# A helical minibinder against a DUF3168 domain-containing protein

A loop proline on the target, a DUF3168 domain-containing protein from Gammaproteobacteria, touches both helices of our 65-residue binder. Beside it lie largely hydrophobic strands and an alanine-rich helix. All structures and binding outcomes here are computed, not measured.

Target: MSQALHHDDYLVAEGLILDRLEAELSDLAGLKVLSAADLAGVTEGAQHTPALHVIYMGDAVPGGEQVDEGNYHVLRQRWMVVVAVRNARHQRTGQAAREAAGPLLSRAIQALSGWRPGQGLGSLVRVSAPAPAFTPGGFGYFPLQFETVLMTRAPSVD

Starting binder: NKKKKKKKKIKRMLKVFKWVKRLFMAMAKQQLKEGGKKAAKKTLKQFKKYLKSFLKQLKRVKKEN

Predicted starting complex, target first:
């Protein structure tokens, strides 16, 4: 079995993260792990809970300048994983949503932090994320963020 | 069929952007409510970075054959 040292699909990490979360959290009945494509079907009043949403947040080239030697780029990618929960009890404070989210947050961190997907990707490193949001109806959204480094082929056309 | 698939992909991307925008606005609003002006600025700065990345992704999809 061989593992690629790079990958030309800039978003290859999405599928790998989704598969990892689904595998590692498969014991949690009712949990949906959702891609960006799945979000297209979510209306304002139809947020599934509990859910993990995987969202690409962008990339950067380390050091601010790109060196085009050897036909490969190194890209630092940031991925957000949002834990969405709902608990109608104590809706005014969001406390019940926080309590529901805690175990899911712990499991997602355990699944992803330090995990090496392969296929041109380095280990996921947890980085700071925004504080949670609470919306009417008892919904809580708890973001996690991870960075990984993707080695990809530099464009060399003509 | 490629044009129809591309159009559907763009529509999905815009829905994702709308969802993410609502989330970031809700997070920033909550942070301001709790007296965290510095935290709210940091959150909106992250959203601006996301917006730049989203526009790059949109450009790439429009270029696909």
């Amino acid at each position: 079995m061989s593992q690629a040292l790079h990958h030309d699909d800039y978003l290859v990490a999405e599928g790998l993260i989704l598969d990892r979360l689904e595998a590692e959290l498969s014991d949690l009945a009712g949990l949906k792990v959702l891609s960006a494509a799945d979000l297209a079907g979510v209306t304002e009043g139809a947020q599934h809970t509990p859910a993990l949403h995987v969202i690409y947040m962008g990339d950067a080239v380390p050091g601010g300048e790109q060196v085009d030697e050897g036909n490969y780029h190194v890209l630092r990618q940031r991925w957000m994983v949002v834990v969405a929960v709902r608990n109608a009890r104590h809706q005014r404070t969001g406390q019940a949503a926080r309590e529901a989210a805690g175990p899911l947050l712990s499991r997602a961190i355990q699944a992803l932090s330090g995990w090496r997907p392969g296929q041109g990707l380095g280990s996921l490193v947890r980085v700071s994320a925004p504080a949670p949001a609470f919306t009417p109806g008892g919904f809580g959204y708890f973001p996690l963020q991870f960075e990984t480094v993707l080695m990809t082929r530099a464009p060399s056309v003509d | 069929n490629k044009k129809k698939k591309k159009k559907k992909k763009i529509k999905r991307m815009l829905k994702v952007f709308k969802w993410v925008k609502r989330l970031f606005m809700a997070m920033a609003k909550q942070q301001l409510k709790e007296g965290g002006k510095k935290a709210a600025k940091k959150t909106l700065k992250q959203f601006k970075k996301y917006l730049k990345s989203f526009l790059k992704q949109l450009k790439r999809v429009k270029k696909e054959n």

That proline is the target's Pro130. The binder's first helix makes most of the contacts, with support from the second. Each step changes the best design so far, and changes carry forward only where stated.

## The contact faces of both helices

Step 1 puts isoleucine in place of Val16 and glutamine in place of Arg22. Together, they appear to disfavor predicted binding strongly. In the first helix, Val16 rests on target Ala36, and Arg22 forms a salt bridge with target Glu44. Added bulk or lost charge could be responsible, but the variant has no reliable pose to inspect.

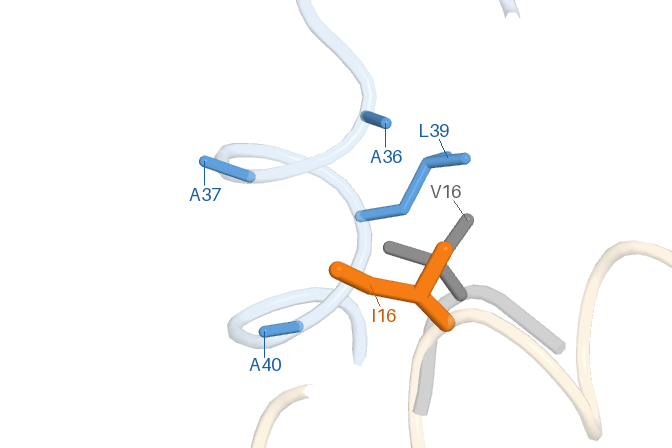
Isoleucine (orange) in place of binder Val16 (gray), with target Ala36, Ala37, Leu39 and Ala40 (blue). In every panel, a dashed line is a polar contact in that particular model; a bond that most other predictions lack is treated as absent in the text.

Step 2 puts alanine in place of Phe24 and tyrosine in place of Arg60. The modelled interaction loses much of its strength. Phe24 lies against target Met57 and Met80, whereas Arg60 only grazes target Tyr10. Removing the ring plausibly leaves a hydrophobic gap.

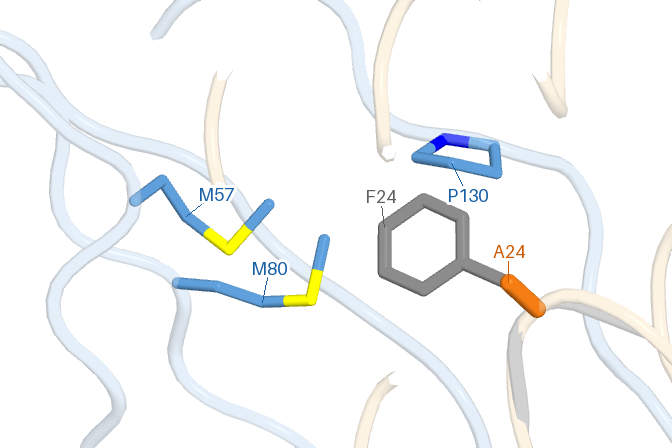
Alanine in place of binder Phe24, overlaid on the earlier pose, with target Met57, Met80 and Pro130.

In step 3, tyrosine in place of both Val20 and Gln31, with asparagine in place of Gln46, shifts predicted binding very unfavorably. Val20 meets target Ile55, where a large ring may not fit. Gln46 hydrogen-bonds to target Gln145, which the shorter asparagine may not reach. Gln31 is peripheral.

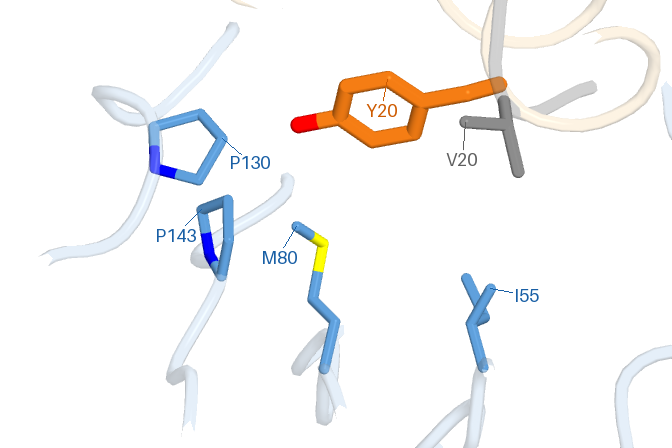
Tyrosine in place of binder Val20, with target Ile55, Met80, Pro130 and Pro143.

With step 4's methionine in place of both Arg22 and Gln31, and leucine in place of Tyr50, the modelled complex seems far more loosely bound. Methionine cannot keep the salt bridge to target Glu44, and leucine removes the second helix's ring from target Met57. Either loss could matter.

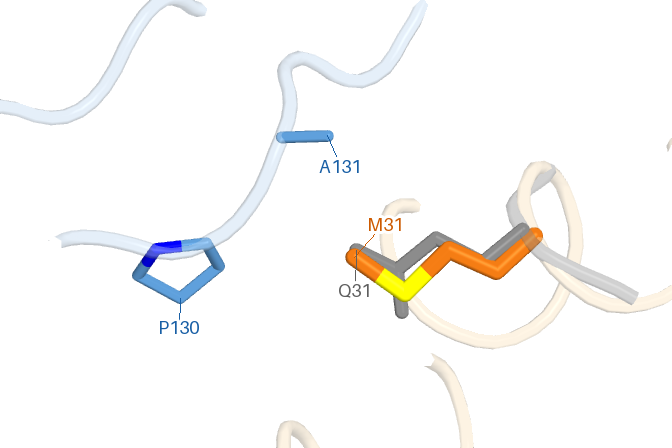
Methionine in place of binder Gln31, overlaid on the earlier pose, with target Pro130 and Ala131.

Step 5 puts proline in place of Lys15 and tryptophan in place of Gln46. The predicted effect on binding is a large reduction. Lys15 leans on target Ala40, and proline tends to disrupt helices. Tryptophan may also spoil the hydrogen bond to target Gln145.

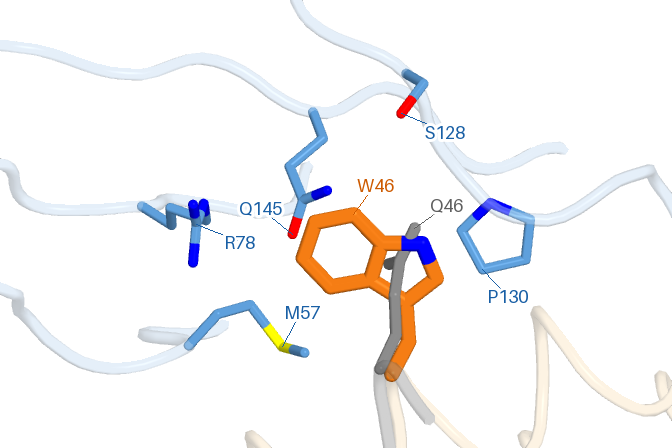
Tryptophan in place of binder Gln46, with target Met57, Arg78, Pro130 and Gln145.

Step 6 puts tyrosine in place of Gln31, aspartate in place of Lys42 and tryptophan in place of Tyr50. On this prediction, binding would be much weaker. Of the original residues, only Tyr50 has a firm partner, target Met57. A larger ring may fit poorly there, though no dependable pose confirms this.

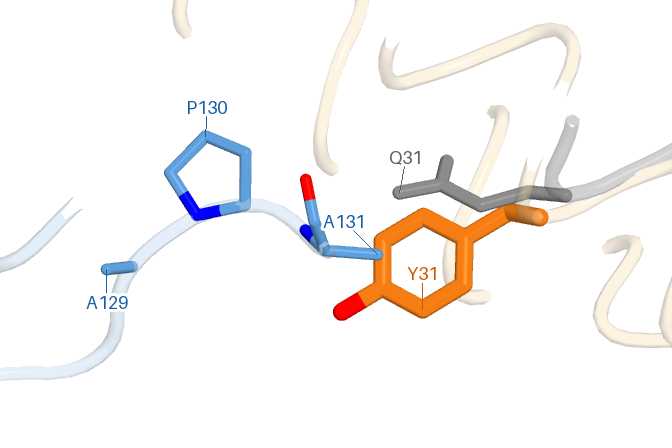
Tyrosine in place of binder Gln31, with target Ala129, Pro130 and Ala131.

## The proline loop and neighboring strands

Step 7 puts phenylalanine in place of Met27 and tryptophan in place of Gln57. The pair appears to favor predicted binding. Phe27 keeps methionine's contacts with target Pro130, Ala133 and Pro143 and adds Pro132 and Tyr141. Aromatic faces sit well against proline rings, which may explain the gain, although neither change is tested alone.

Trp57 has no steady partner in this model, whereas Gln57 touches target Tyr56. Elsewhere, binder Gln30 gains contact with target Ala133, and binder Gln46 leaves target Pro130. Both changes carry forward.

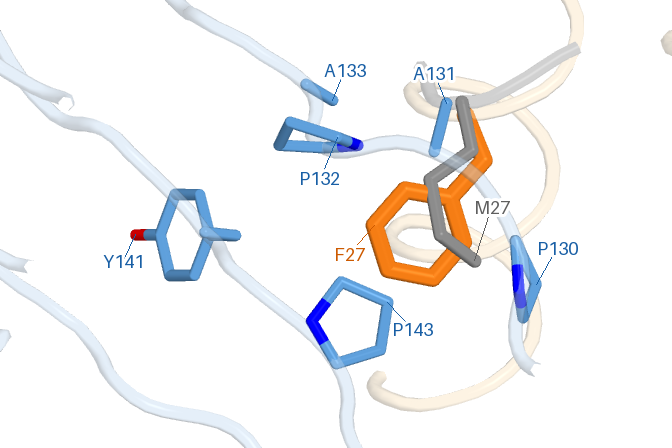
Phenylalanine in place of binder Met27, with target Pro130, Pro132, Ala133, Tyr141 and Pro143.

Step 8 puts isoleucine in place of Arg12 and aspartate in place of Phe27. The modelled interaction weakens sharply against the best design so far. Arg12 rests on target Ala40, which isoleucine may not reach. Aspartate would bring a charge among the target's prolines, where shedding its water is probably costly.

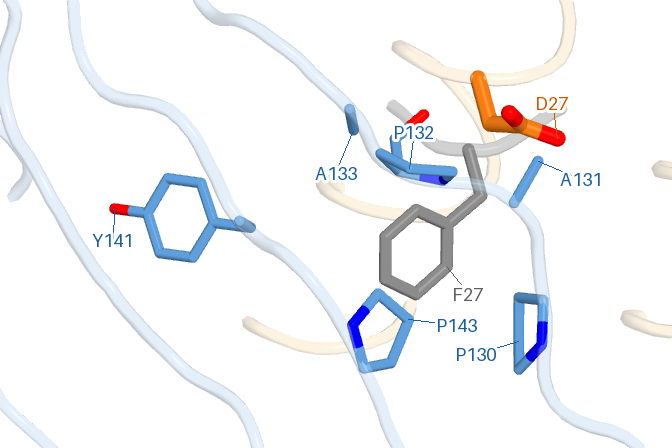
Aspartate in place of binder Phe27, with target Pro130, Pro132, Tyr141 and Pro143.

In step 9, methionine in place of Leu23, histidine in place of Phe24 and leucine in place of Phe27 shift predicted binding very unfavorably. The original residues form a hydrophobic cluster, covering target Val82 and Tyr141, Met57 and Met80, and the proline loop, respectively. A more flexible chain, a more polar ring and a lost aromatic face could each loosen it.

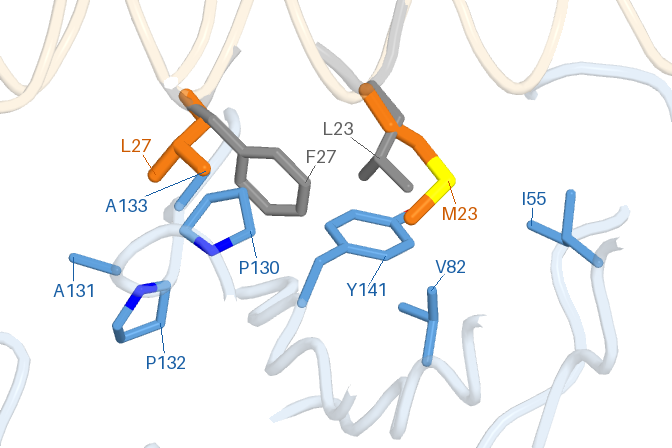
Leucine in place of binder Phe27 and methionine in place of Leu23, overlaid on the earlier pose, with target Val82, Pro130 and Tyr141.

With step 10's leucine in place of Val16, isoleucine in place of Phe27 and tryptophan in place of Glu34, the modelled complex seems much more loosely bound. Branched isoleucine may cover the target's prolines poorly, and leucine may not match valine's fit on target Ala36. Glu34 only brushes target Arg98.

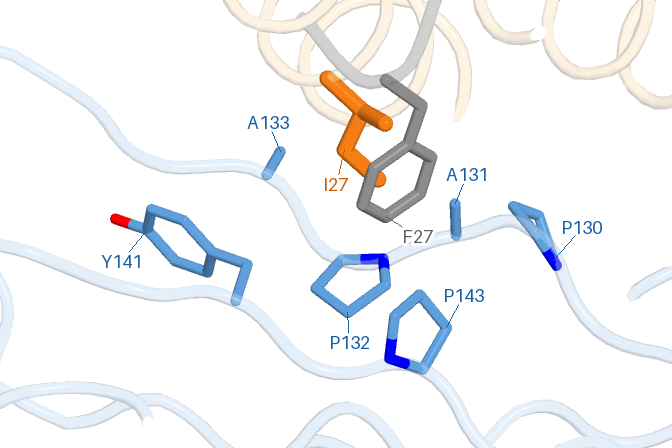
Isoleucine in place of binder Phe27, with target Pro130, Pro132, Tyr141 and Pro143.

Step 11 puts phenylalanine in place of Trp19, tyrosine in place of Phe24 and alanine in place of Glu64. The predicted effect on binding is an improvement. Phe19 retains tryptophan's contacts with target Leu39, His53 and Ile55. Tyr24 still covers target Met57 and Met80, but also reaches Pro130 and hydrogen-bonds to Gln145. Binder Val20 gains target Met57, while position 64, in the binder's tail, has no steady partner before or after.

Tyrosine offers an attractive explanation, since its ring preserves the packing while its hydroxyl finds a polar partner, but its contribution is not isolated. All three changes carry forward.

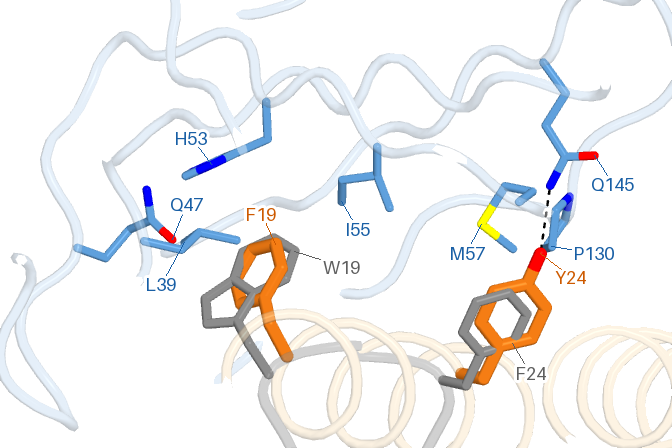
Phenylalanine in place of binder Trp19 and tyrosine in place of Phe24, with target Leu39, His53, Ile55, Met57 and Gln145.

Step 12 puts alanine in place of Val16, leucine in place of Phe27 and isoleucine in place of Gln46. On this prediction, binding would be far weaker. Val16 now touches target Ala36 and Leu39, and alanine offers them less surface. Losing the ring at the proline loop and Gln46's hydrogen bond to target Gln145 may add to the cost.

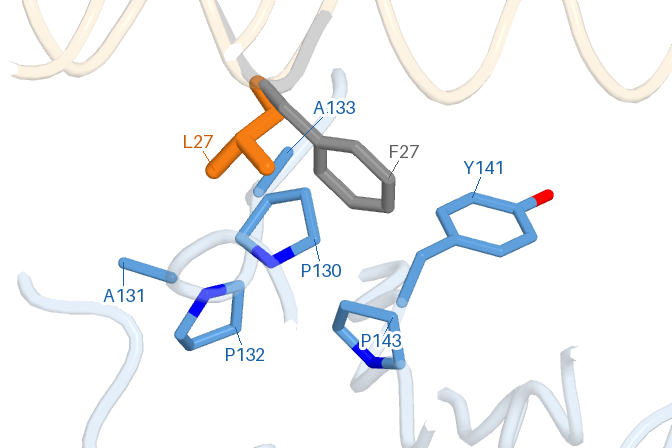
Leucine in place of binder Phe27, overlaid on the earlier pose, with target Pro130, Pro132 and Pro143.

## The rim and the second helix

Step 13 puts arginine in place of Lys9 and alanine in place of Arg60. Together, they appear roughly neutral for predicted binding. The original residues merely skim target Asp8 and Tyr10, respectively, and neither replacement makes a lasting contact. The changes are not kept. Arg60 seems dispensable, which points toward Phe24 as the important loss in step 2.

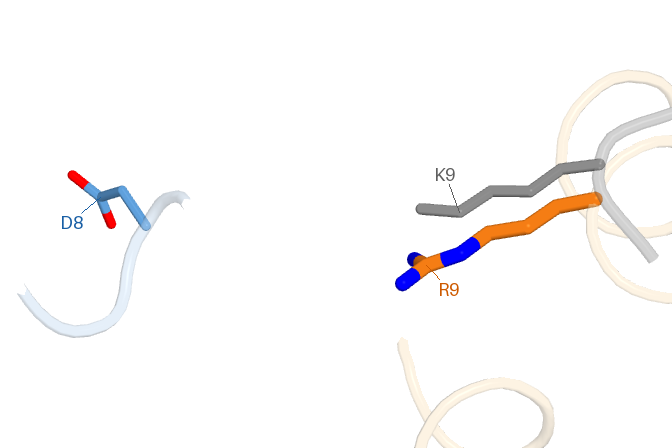
Arginine in place of binder Lys9, with target Asp8.

Step 14 puts glutamine in place of Lys15, phenylalanine in place of Tyr50 and valine in place of Trp57. The modelled interaction loses a great deal of strength. Gln15 and Phe50 keep their target partners, Ala40 and Met57. However, Trp57 by now lies against target Leu11 and Tyr56, and valine holds neither. Binder Tyr24 and Gln46 also lose their hydrogen bonds to target Gln145, and binder Leu23 leaves target Val82, suggesting that changes at the rim can unsettle the center.

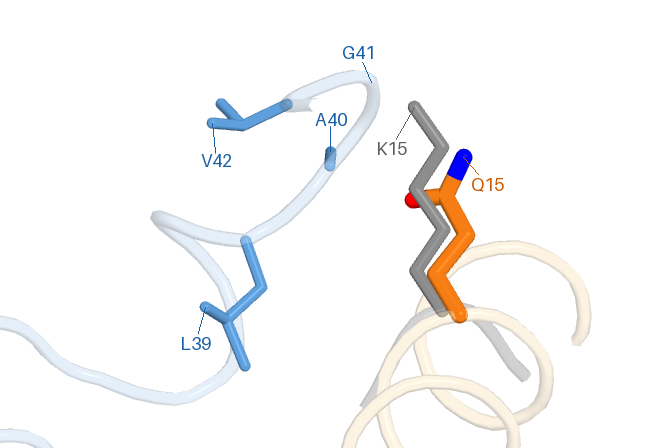
Glutamine in place of binder Lys15, with target Leu39, Ala40, Gly41 and Val42.

## The middle of the first helix

In step 15, phenylalanine in place of Leu23 and methionine in place of Gln30 shift predicted binding very unfavorably. A rigid ring may not fit leucine's place against target Val82 and Tyr141. Gln30 now hydrogen-bonds to the backbone of target Phe134, a role methionine is ill suited to fill.

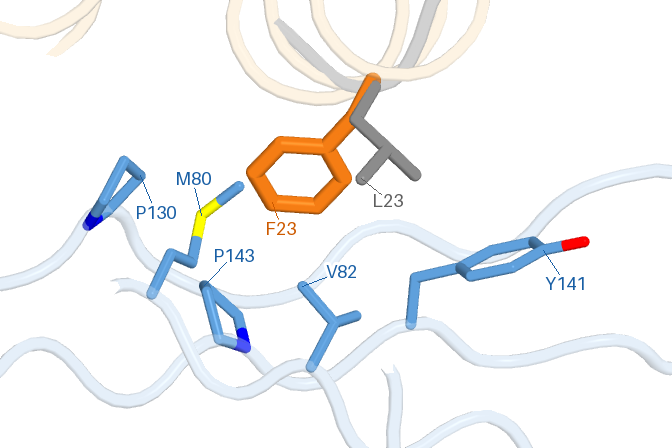
Phenylalanine in place of binder Leu23, overlaid on the earlier pose, with target Met80, Val82 and Tyr141.

With step 16's tyrosine in place of Phe19, alanine in place of Leu23 and leucine in place of Phe27, the modelled complex seems far more loosely bound. Tyrosine would add a hydroxyl near target Leu39, His53 and Ile55, perhaps without a partner. The smaller side chains probably leave target Val82 and the proline loop less well covered.

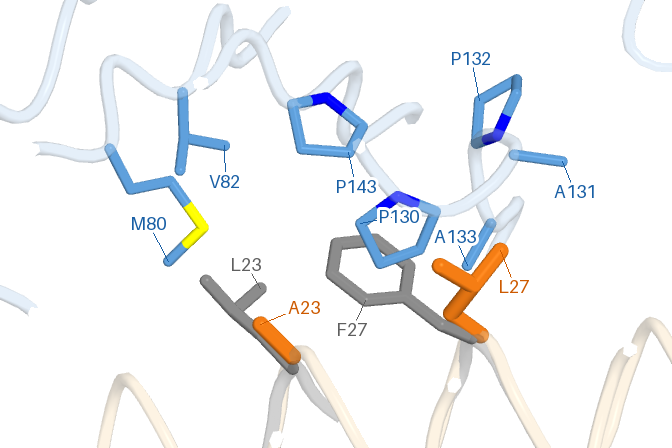
Leucine in place of binder Phe27 and alanine in place of Leu23, overlaid on the earlier pose, with target Val82, Pro130 and Pro143.

## The whole interface

The overall best design comes from step 11 and is predicted to bind far better than the start, with a confidently modelled interface. It carries Phe19, Tyr24, Phe27, Trp57 and Ala64.

Final binder: NKKKKKKKKIKRMLKVFKFVKRLYMAFAKQQLKEGGKKAAKKTLKQFKKYLKSFLKWLKRVKKAN

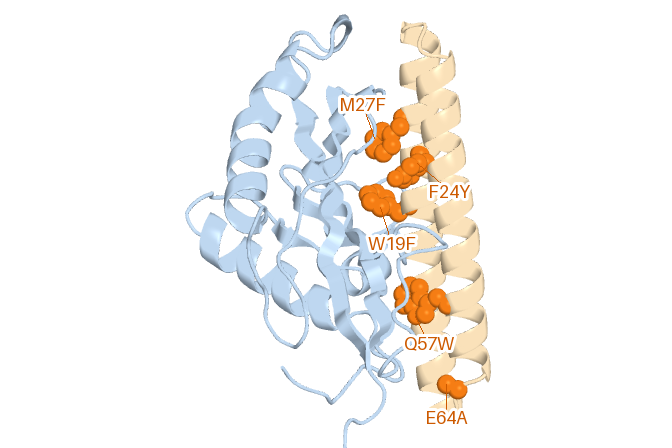
The final complex, with the target pale blue, the binder pale orange and side chains that differ from the start as orange spheres.

Because every step combines changes, preferences at single positions are inferences. The predictions favor a hydrophobic stripe along the binder's first helix: Phe19 over target Leu39, His53 and Ile55, Tyr24 across the target's methionines to Gln145, and Phe27 against its prolines. The binder's aliphatic Val16, Val20 and Leu23 complete the stripe.

Around it, the predictions favor glutamines at binder positions 30 and 46 for hydrogen bonds, Tyr50 on target Met57, and Trp57 near target Leu11 and Tyr56. They argue against charged or branched side chains at binder position 27, small or more polar replacements for the six-membered ring at 24, reshaping the aliphatic positions, removing Arg22's charge, and placing proline in the first helix.